# Fitting a helical minibinder to the loops of a pyrophosphokinase

Let's begin with a tyrosine. It sits in a loop of our target, between a proline and an arginine, putting an aromatic ring right beside a positive charge. The target is 2-amino-4-hydroxy-6-hydroxymethyldihydropteridine pyrophosphokinase from Betaproteobacteria, and the binder is a helical miniprotein of 84 residues. Nothing here is measured in a laboratory: every structure and every effect on binding is a computational prediction.

Here is the target: MPAHLNTAWIGLGANLPSEAGHPADTLRAALQQLGTLPGITLQAASGLYDSAPVDSSGPWYCNQVVRAGTSLDAPALLAALQGIEQAFGRQRPYRNAPRTLDLDVLLFNDEVRTDTQLTLPHPRLHERLFVLMPLAEIDAALPVPGLGTVAALLERLQATAHGQDCRRMAG

And here is the starting binder: SNNFSPDLQRLLRRLLRFFERNDRFLADLTRDVIEDPETTIEDLRGFFRALAAIIDAMASREPRYRRVLRDYLEFQREFRRIVQ

That tyrosine is the target's Y94, and at the start the binder's V33, F47 and A50 rest against it. Next door, the target's R95 forms salt bridges with binder residues D36 and E38. Elsewhere, the binder's I54 meets the target's L16, its F25 and M58 lie over the target's G58 and P59, and its R61 reaches the target's D50 and W60.

A script picks the edits, and each new design is built on the best design so far and compared with it.

## Helix 3 and the target's prolines

We start with A50L, which makes the binder's predicted grip on the target better. Alanine, in the binder's third helix, offers just a methyl group to the target's P93 and Y94. Leucine keeps Y94 and trades P93 for P17. Proline and tyrosine rings make good partners for a nonpolar side chain, so the longer one probably covers more of that surface. We keep L50.

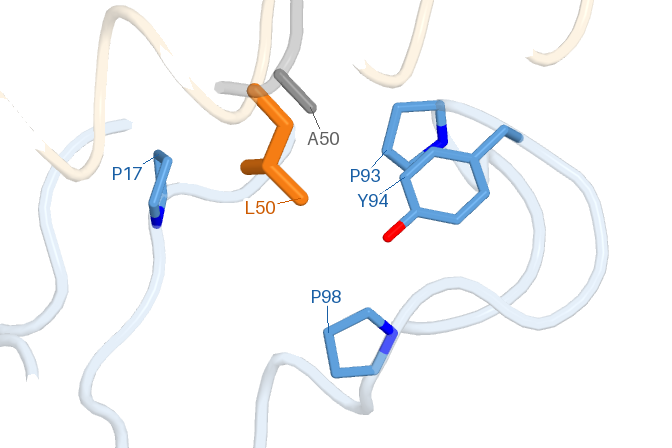
The binder's A50L near target P17, P93, Y94 and P98, with the old side chain in gray, the new one in orange and target residues in blue. Throughout, dashed lines are the polar contacts of just the one model drawn; the text follows the consensus of the predictions, so the two can differ.

Think of the next edit, A57M, as an upgrade to predicted binding. This alanine, two turns along the helix, has no lasting contact with the target. Methionine reaches the target's L16, P17, P23 and P59, and its flexible, nonpolar chain seems to fill a space that alanine leaves empty. Neighbors adjust too: the binder's I54 shifts from target P59 to P17, while L50 lets go of P17. M57 carries forward.

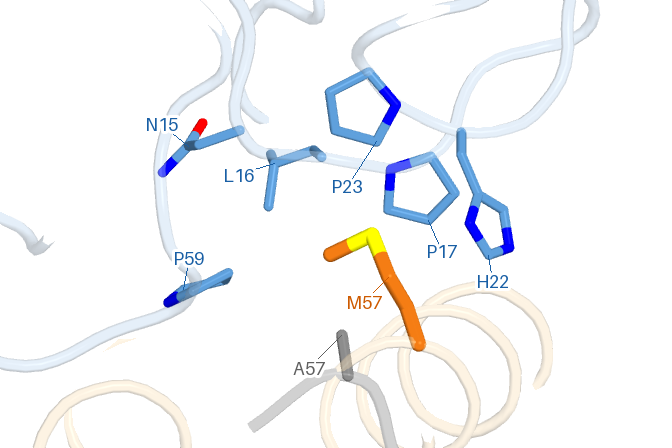
A57M among target residues L16, P17, H22, P23 and P59.

## The nonpolar face of the binder

Relative to the best design so far, D43N/I54R makes the modelled interaction much weaker. Before the edits, the binder's D43 touches target Y94 and hydrogen-bonds to the backbone of R95, while I54 nestles against target L16 and P17. Afterward, the binder cannot be placed reliably, so there are no new contacts to read. Burying arginine's charge on a nonpolar patch is a plausible cause, but D43N may contribute. We keep neither.

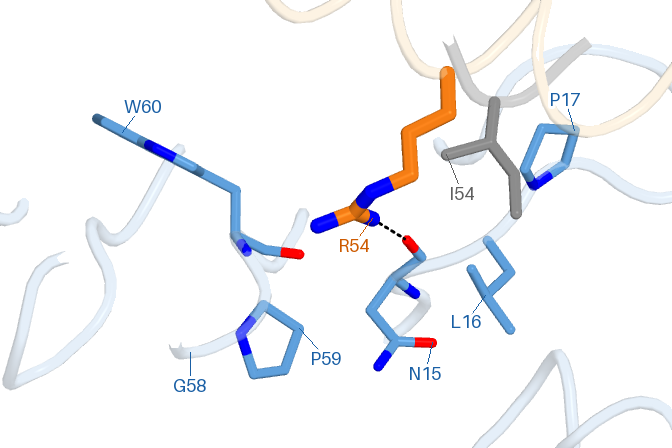
I54R near target L16, P17, P59 and W60.

Now, when it comes to R24F/F47R, predicted binding gets far worse. The binder's position 24 goes from grazing target S57 to a backbone hydrogen bond with it. At 47, phenylalanine's contact with target Y94 gives way to an arginine hydrogen bond to the backbone of N96. The binder's V33 and L50 lose Y94 as well. New polar contacts form around target R95 and N96, but they apparently cannot make up for uncovering the tyrosine. With both edits together, that remains an inference. The pair is dropped.

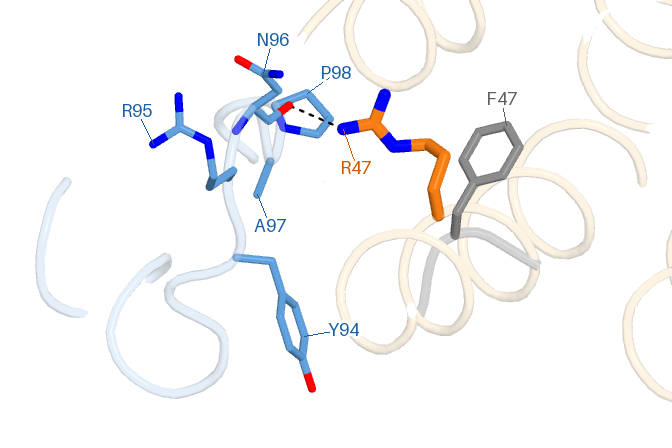
F47R beside target Y94, R95, N96 and P98.

L29F/I54K makes the binder far worse at engaging the target, by prediction. The binder's L29, in helix 2, had been resting on target P98, and I54 on L16 and P17. Once again, no trustworthy arrangement of the complex emerges. A charge at 54 is the common thread with the arginine design, though the bulkier ring at 29 could also be responsible. We discard both.

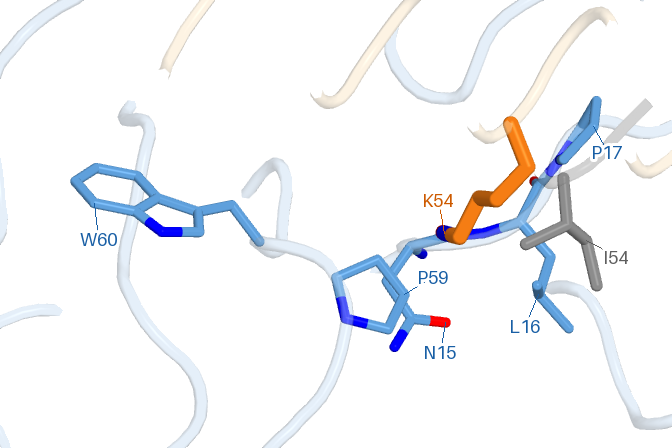
I54K near target L16, P17, P59 and W60.

Think of I54W/R61W as a large downgrade to computed binding. The binder's W54 keeps target L16 and P17 and adds P98. Its W61 still lies against target W60, but loses arginine's salt bridge to D50. The contacts alone hardly explain so large a fall; perhaps the big rings fit poorly. Position 54 stays isoleucine, and 61 stays arginine.

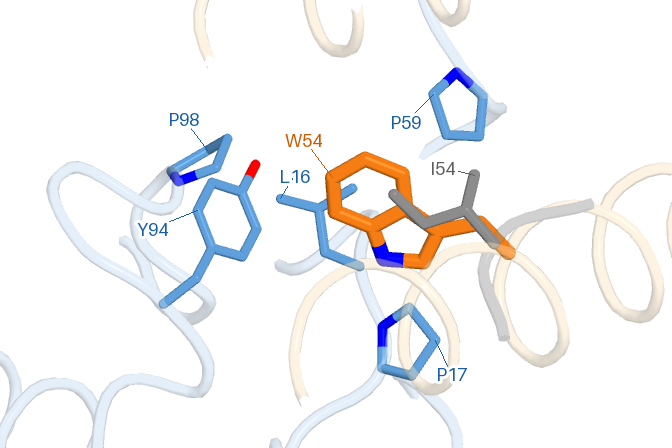
I54W among target L16, P17, Y94 and P98.

## Around the target's R95 and D50

Against the best design so far, D36L/L50K leaves the predicted interaction about as strong as before. In the binder's loop, L36 merely leans on target R95, and the salt bridges from both 36 and 38 disappear. The binder's L50, by now touching target P93, Y94 and P98, becomes a lysine that keeps P93 and Y94 and hydrogen-bonds to the backbone of P17. Lysine's carbon chain may stand in for leucine, or gains and losses may cancel. Neither edit is adopted.

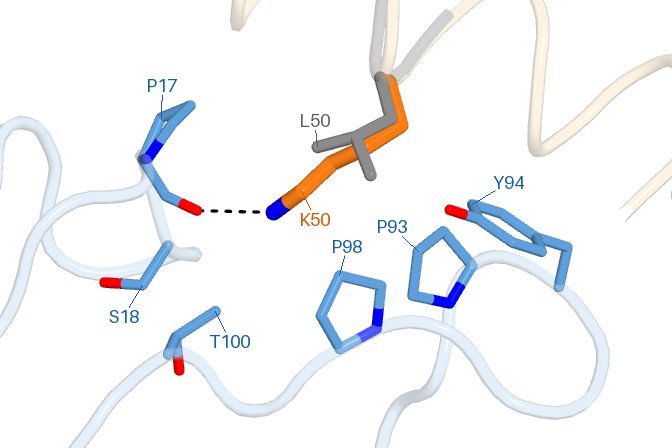
L50K near target P17, P93, Y94 and P98.

With D36E, expected binding stays about where it was. Glutamate keeps the negative charge on a longer arm, yet the binder's salt bridge from 36 to target R95 becomes a simple touch. That bridge seems to contribute little, perhaps because water competes for charges on a loop. D36 remains.

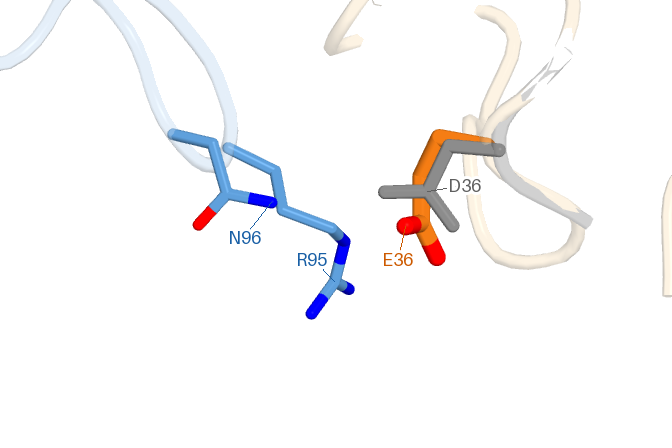
D36E beside target R95 and N96.

E38R makes the binder hold the target no differently, as far as the prediction can tell. The binder's E38 had a salt bridge and a backbone hydrogen bond to target R95. Arginine lies against R95 instead, positive beside positive, and the bridge from binder D36 goes too. Tolerance of a full charge reversal suggests that these pairings are dispensable. We stay with E38.

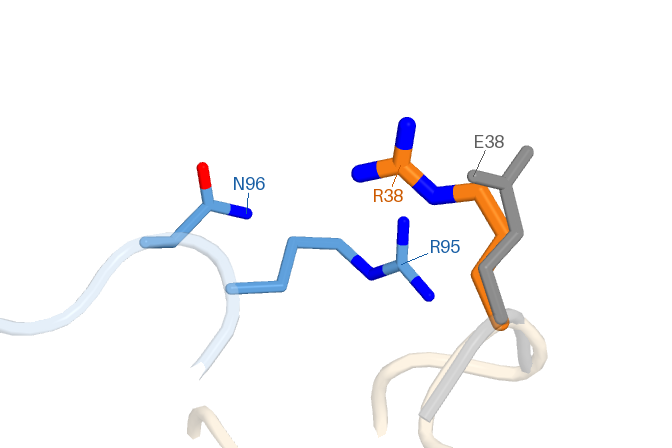
E38R beside target R95 and N96.

Think of R61M as a neutral edit for modelled binding. The binder gives up its salt bridge to target D50 and its contact with W60, and methionine finds no stable replacement. So the lost bridge is an unlikely explanation for the earlier result with I54W/R61W. Tryptophan's bulk, at either position, is a better suspect. R61 stays.

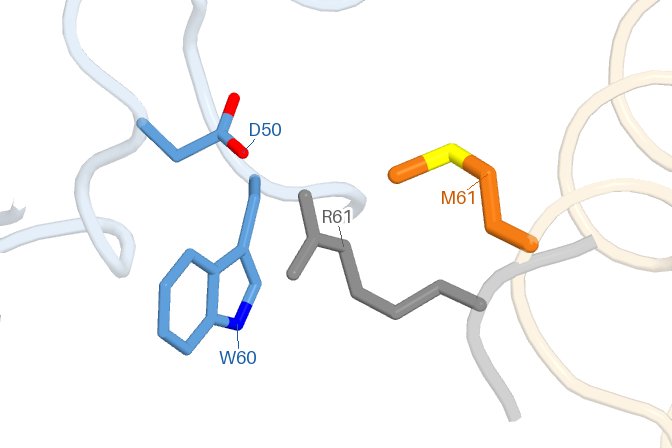
R61M near target D50 and W60.

## From the target's P17 to H22 and S57

Compared with the best design so far, L50Y/S60E makes the predicted interaction stronger. The binder's Y50 keeps target P93 and Y94, gives up P98, and both presses against P17 and hydrogen-bonds to its backbone. Tyrosine suits such a spot, offering a broad ring with a polar tip. Meanwhile, binder position 60 goes from no regular contact to touching and hydrogen-bonding with target H22. Either edit could supply the gain, and both carry forward.

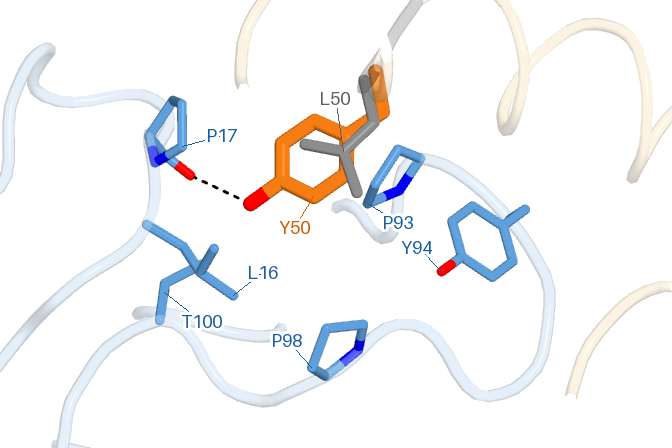
L50Y among target L16, P17, P93, Y94 and P98.

When it comes to R24M, computed binding hardly moves. In the best design so far, the binder's R24 makes a backbone hydrogen bond to target S57, whereas methionine only brushes that serine. Neither the bond nor the charge appears important, and we retain R24.

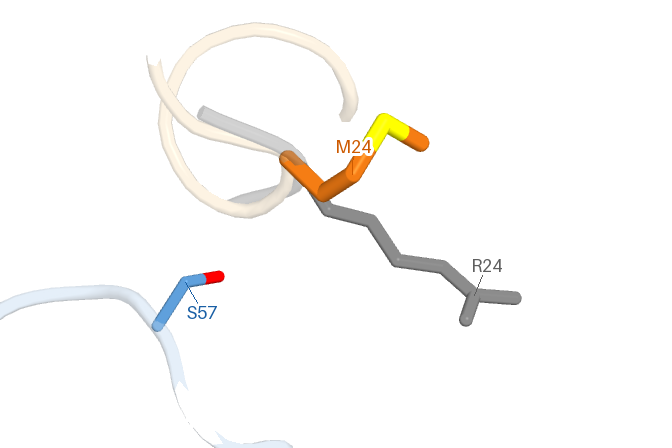
R24M next to target S57.

L51M leaves the binder's predicted affinity essentially unchanged. Although it follows the binder's Y50 in helix 3, position 51 makes no consistent target contact as either leucine or methionine. The swap gives the target nothing new to meet, so L51 stays.

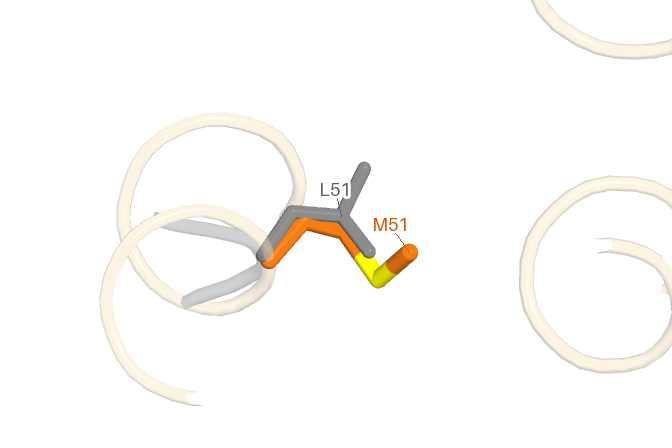
L51M, with no target residue close enough to be drawn.

Consider D23N/A53R a neutral pair for expected binding. The binder's position 23 moves its hydrogen bond from the backbone of target G58 to that of S57. At 53, alanine barely reaches target P17, while arginine lies along it and hydrogen-bonds to the backbone of S18. The binder's M58 loses target G58. The new contacts bring no net gain, and we leave both edits behind.

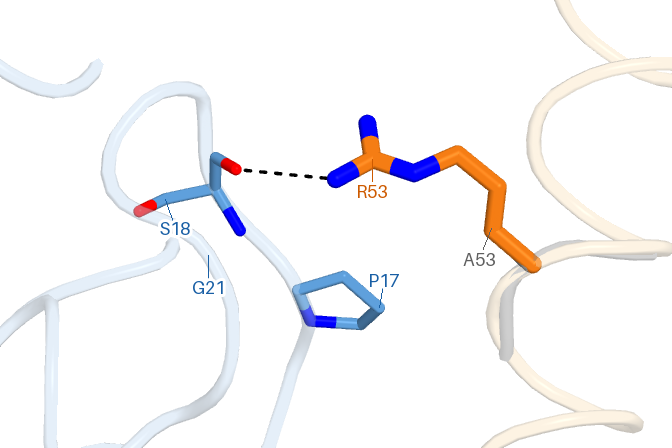
A53R near target P17, S18 and G21.

## The loop at R95 and the patch around H22

Relative to the best design so far, E38G/E60L makes the modelled interaction neither stronger nor weaker. The binder's G38 loses the salt bridge and scarcely meets target R95. Its L60 loses the hydrogen bond and only skims target H22. This hints that Y50 supplied more of the earlier gain than E60, although no design separates them cleanly. Both glutamates remain.

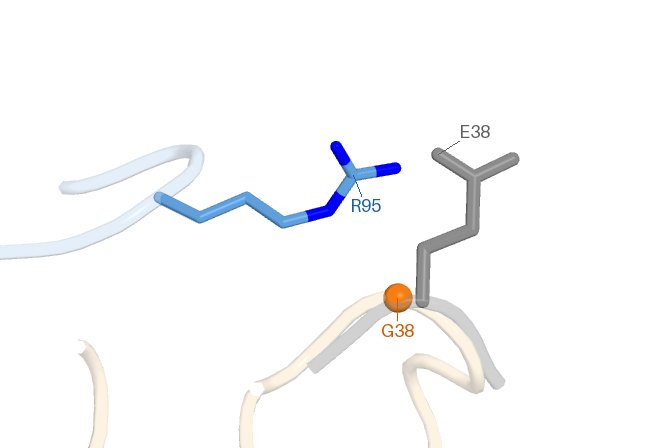
E38G beside target R95.

Now, with M57K/Y65Q, predicted binding gets much worse. The binder's M57 had been touching target L16, P17, H22, P23 and P59; lysine manages only a glancing contact with P23. In helix 4, position 65 loses its faint contact with target S57 and G58. The binder's E60 also comes away from target H22, and D23 from G58. Since methionine helped on its own, a charge in this nonpolar hollow is the likely cause, though Y65Q may share the blame. Both are rejected.

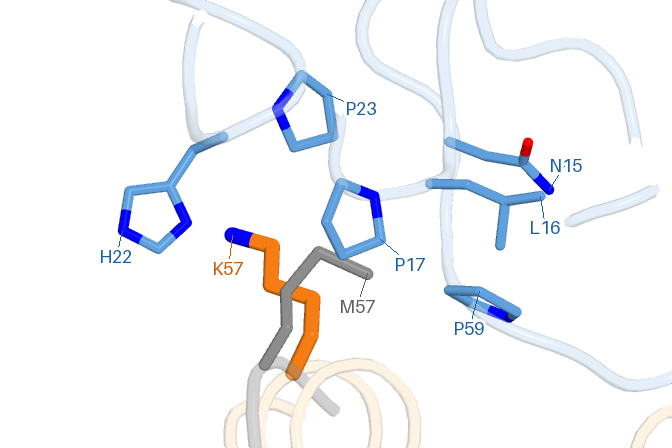
M57K among target L16, P17, H22, P23 and P59.

E38D makes no appreciable difference to how well the binder is predicted to bind. The shorter acid loses the salt bridge and only just reaches target R95. Together with the arginine and glycine results, this suggests that binder position 38 is permissive. We keep E38.

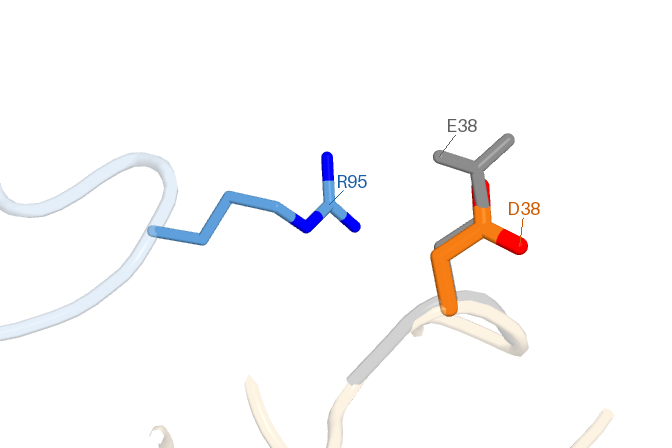
E38D beside target R95.

## Beside the target's S57

Think of R24S as neutral for computed binding. The binder's serine keeps the backbone hydrogen bond to target S57 and adds a side-chain bond to it. That bond may simply replace one to water, bringing little benefit. R24 stays.

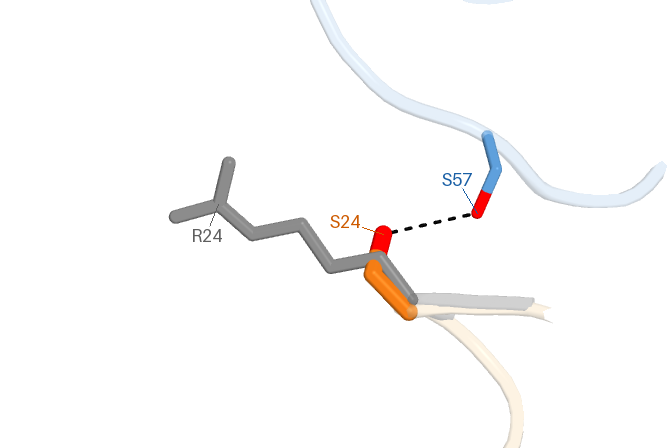
R24S next to target S57.

## The whole interface

The best design overall is the one made by L50Y/S60E. It differs from the start by A50Y/A57M/S60E and is predicted to bind far better, with a confidently modelled interface.

Here is its sequence: SNNFSPDLQRLLRRLLRFFERNDRFLADLTRDVIEDPETTIEDLRGFFRYLAAIIDMMAEREPRYRRVLRDYLEFQREFRRIVQ

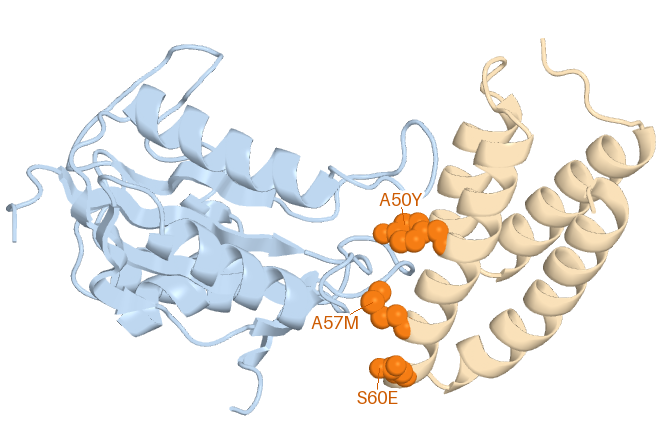
The final complex, with the target in pale blue, the binder in pale orange and the side chains that differ from the start as orange spheres.

So what does this target want? The predictions favor nonpolar coverage of its leucine, proline and tyrosine surfaces, chiefly from the binder's third helix. At binder position 57, they favor methionine, reaching toward target L16, P17, P23 and P59. At 50, they favor something larger than alanine, with tyrosine spanning target P17, P93 and Y94 in the best design. They also support keeping I54 on target L16 and P17, and F47 on Y94. The binder's F25, L29, V33 and M58 complete that surface, though their individual contributions are untested.

The predictions argue against positive charges at binder positions 47, 54 and 57, and against tryptophans at 54 and 61 together, bearing in mind that all those results come from paired edits. They leave more freedom at 24, 36, 38 and probably 60, and they tolerate methionine at 61. Polar contacts at these positions come and go with little computed effect, so the predictions favor fitting the nonpolar surface first.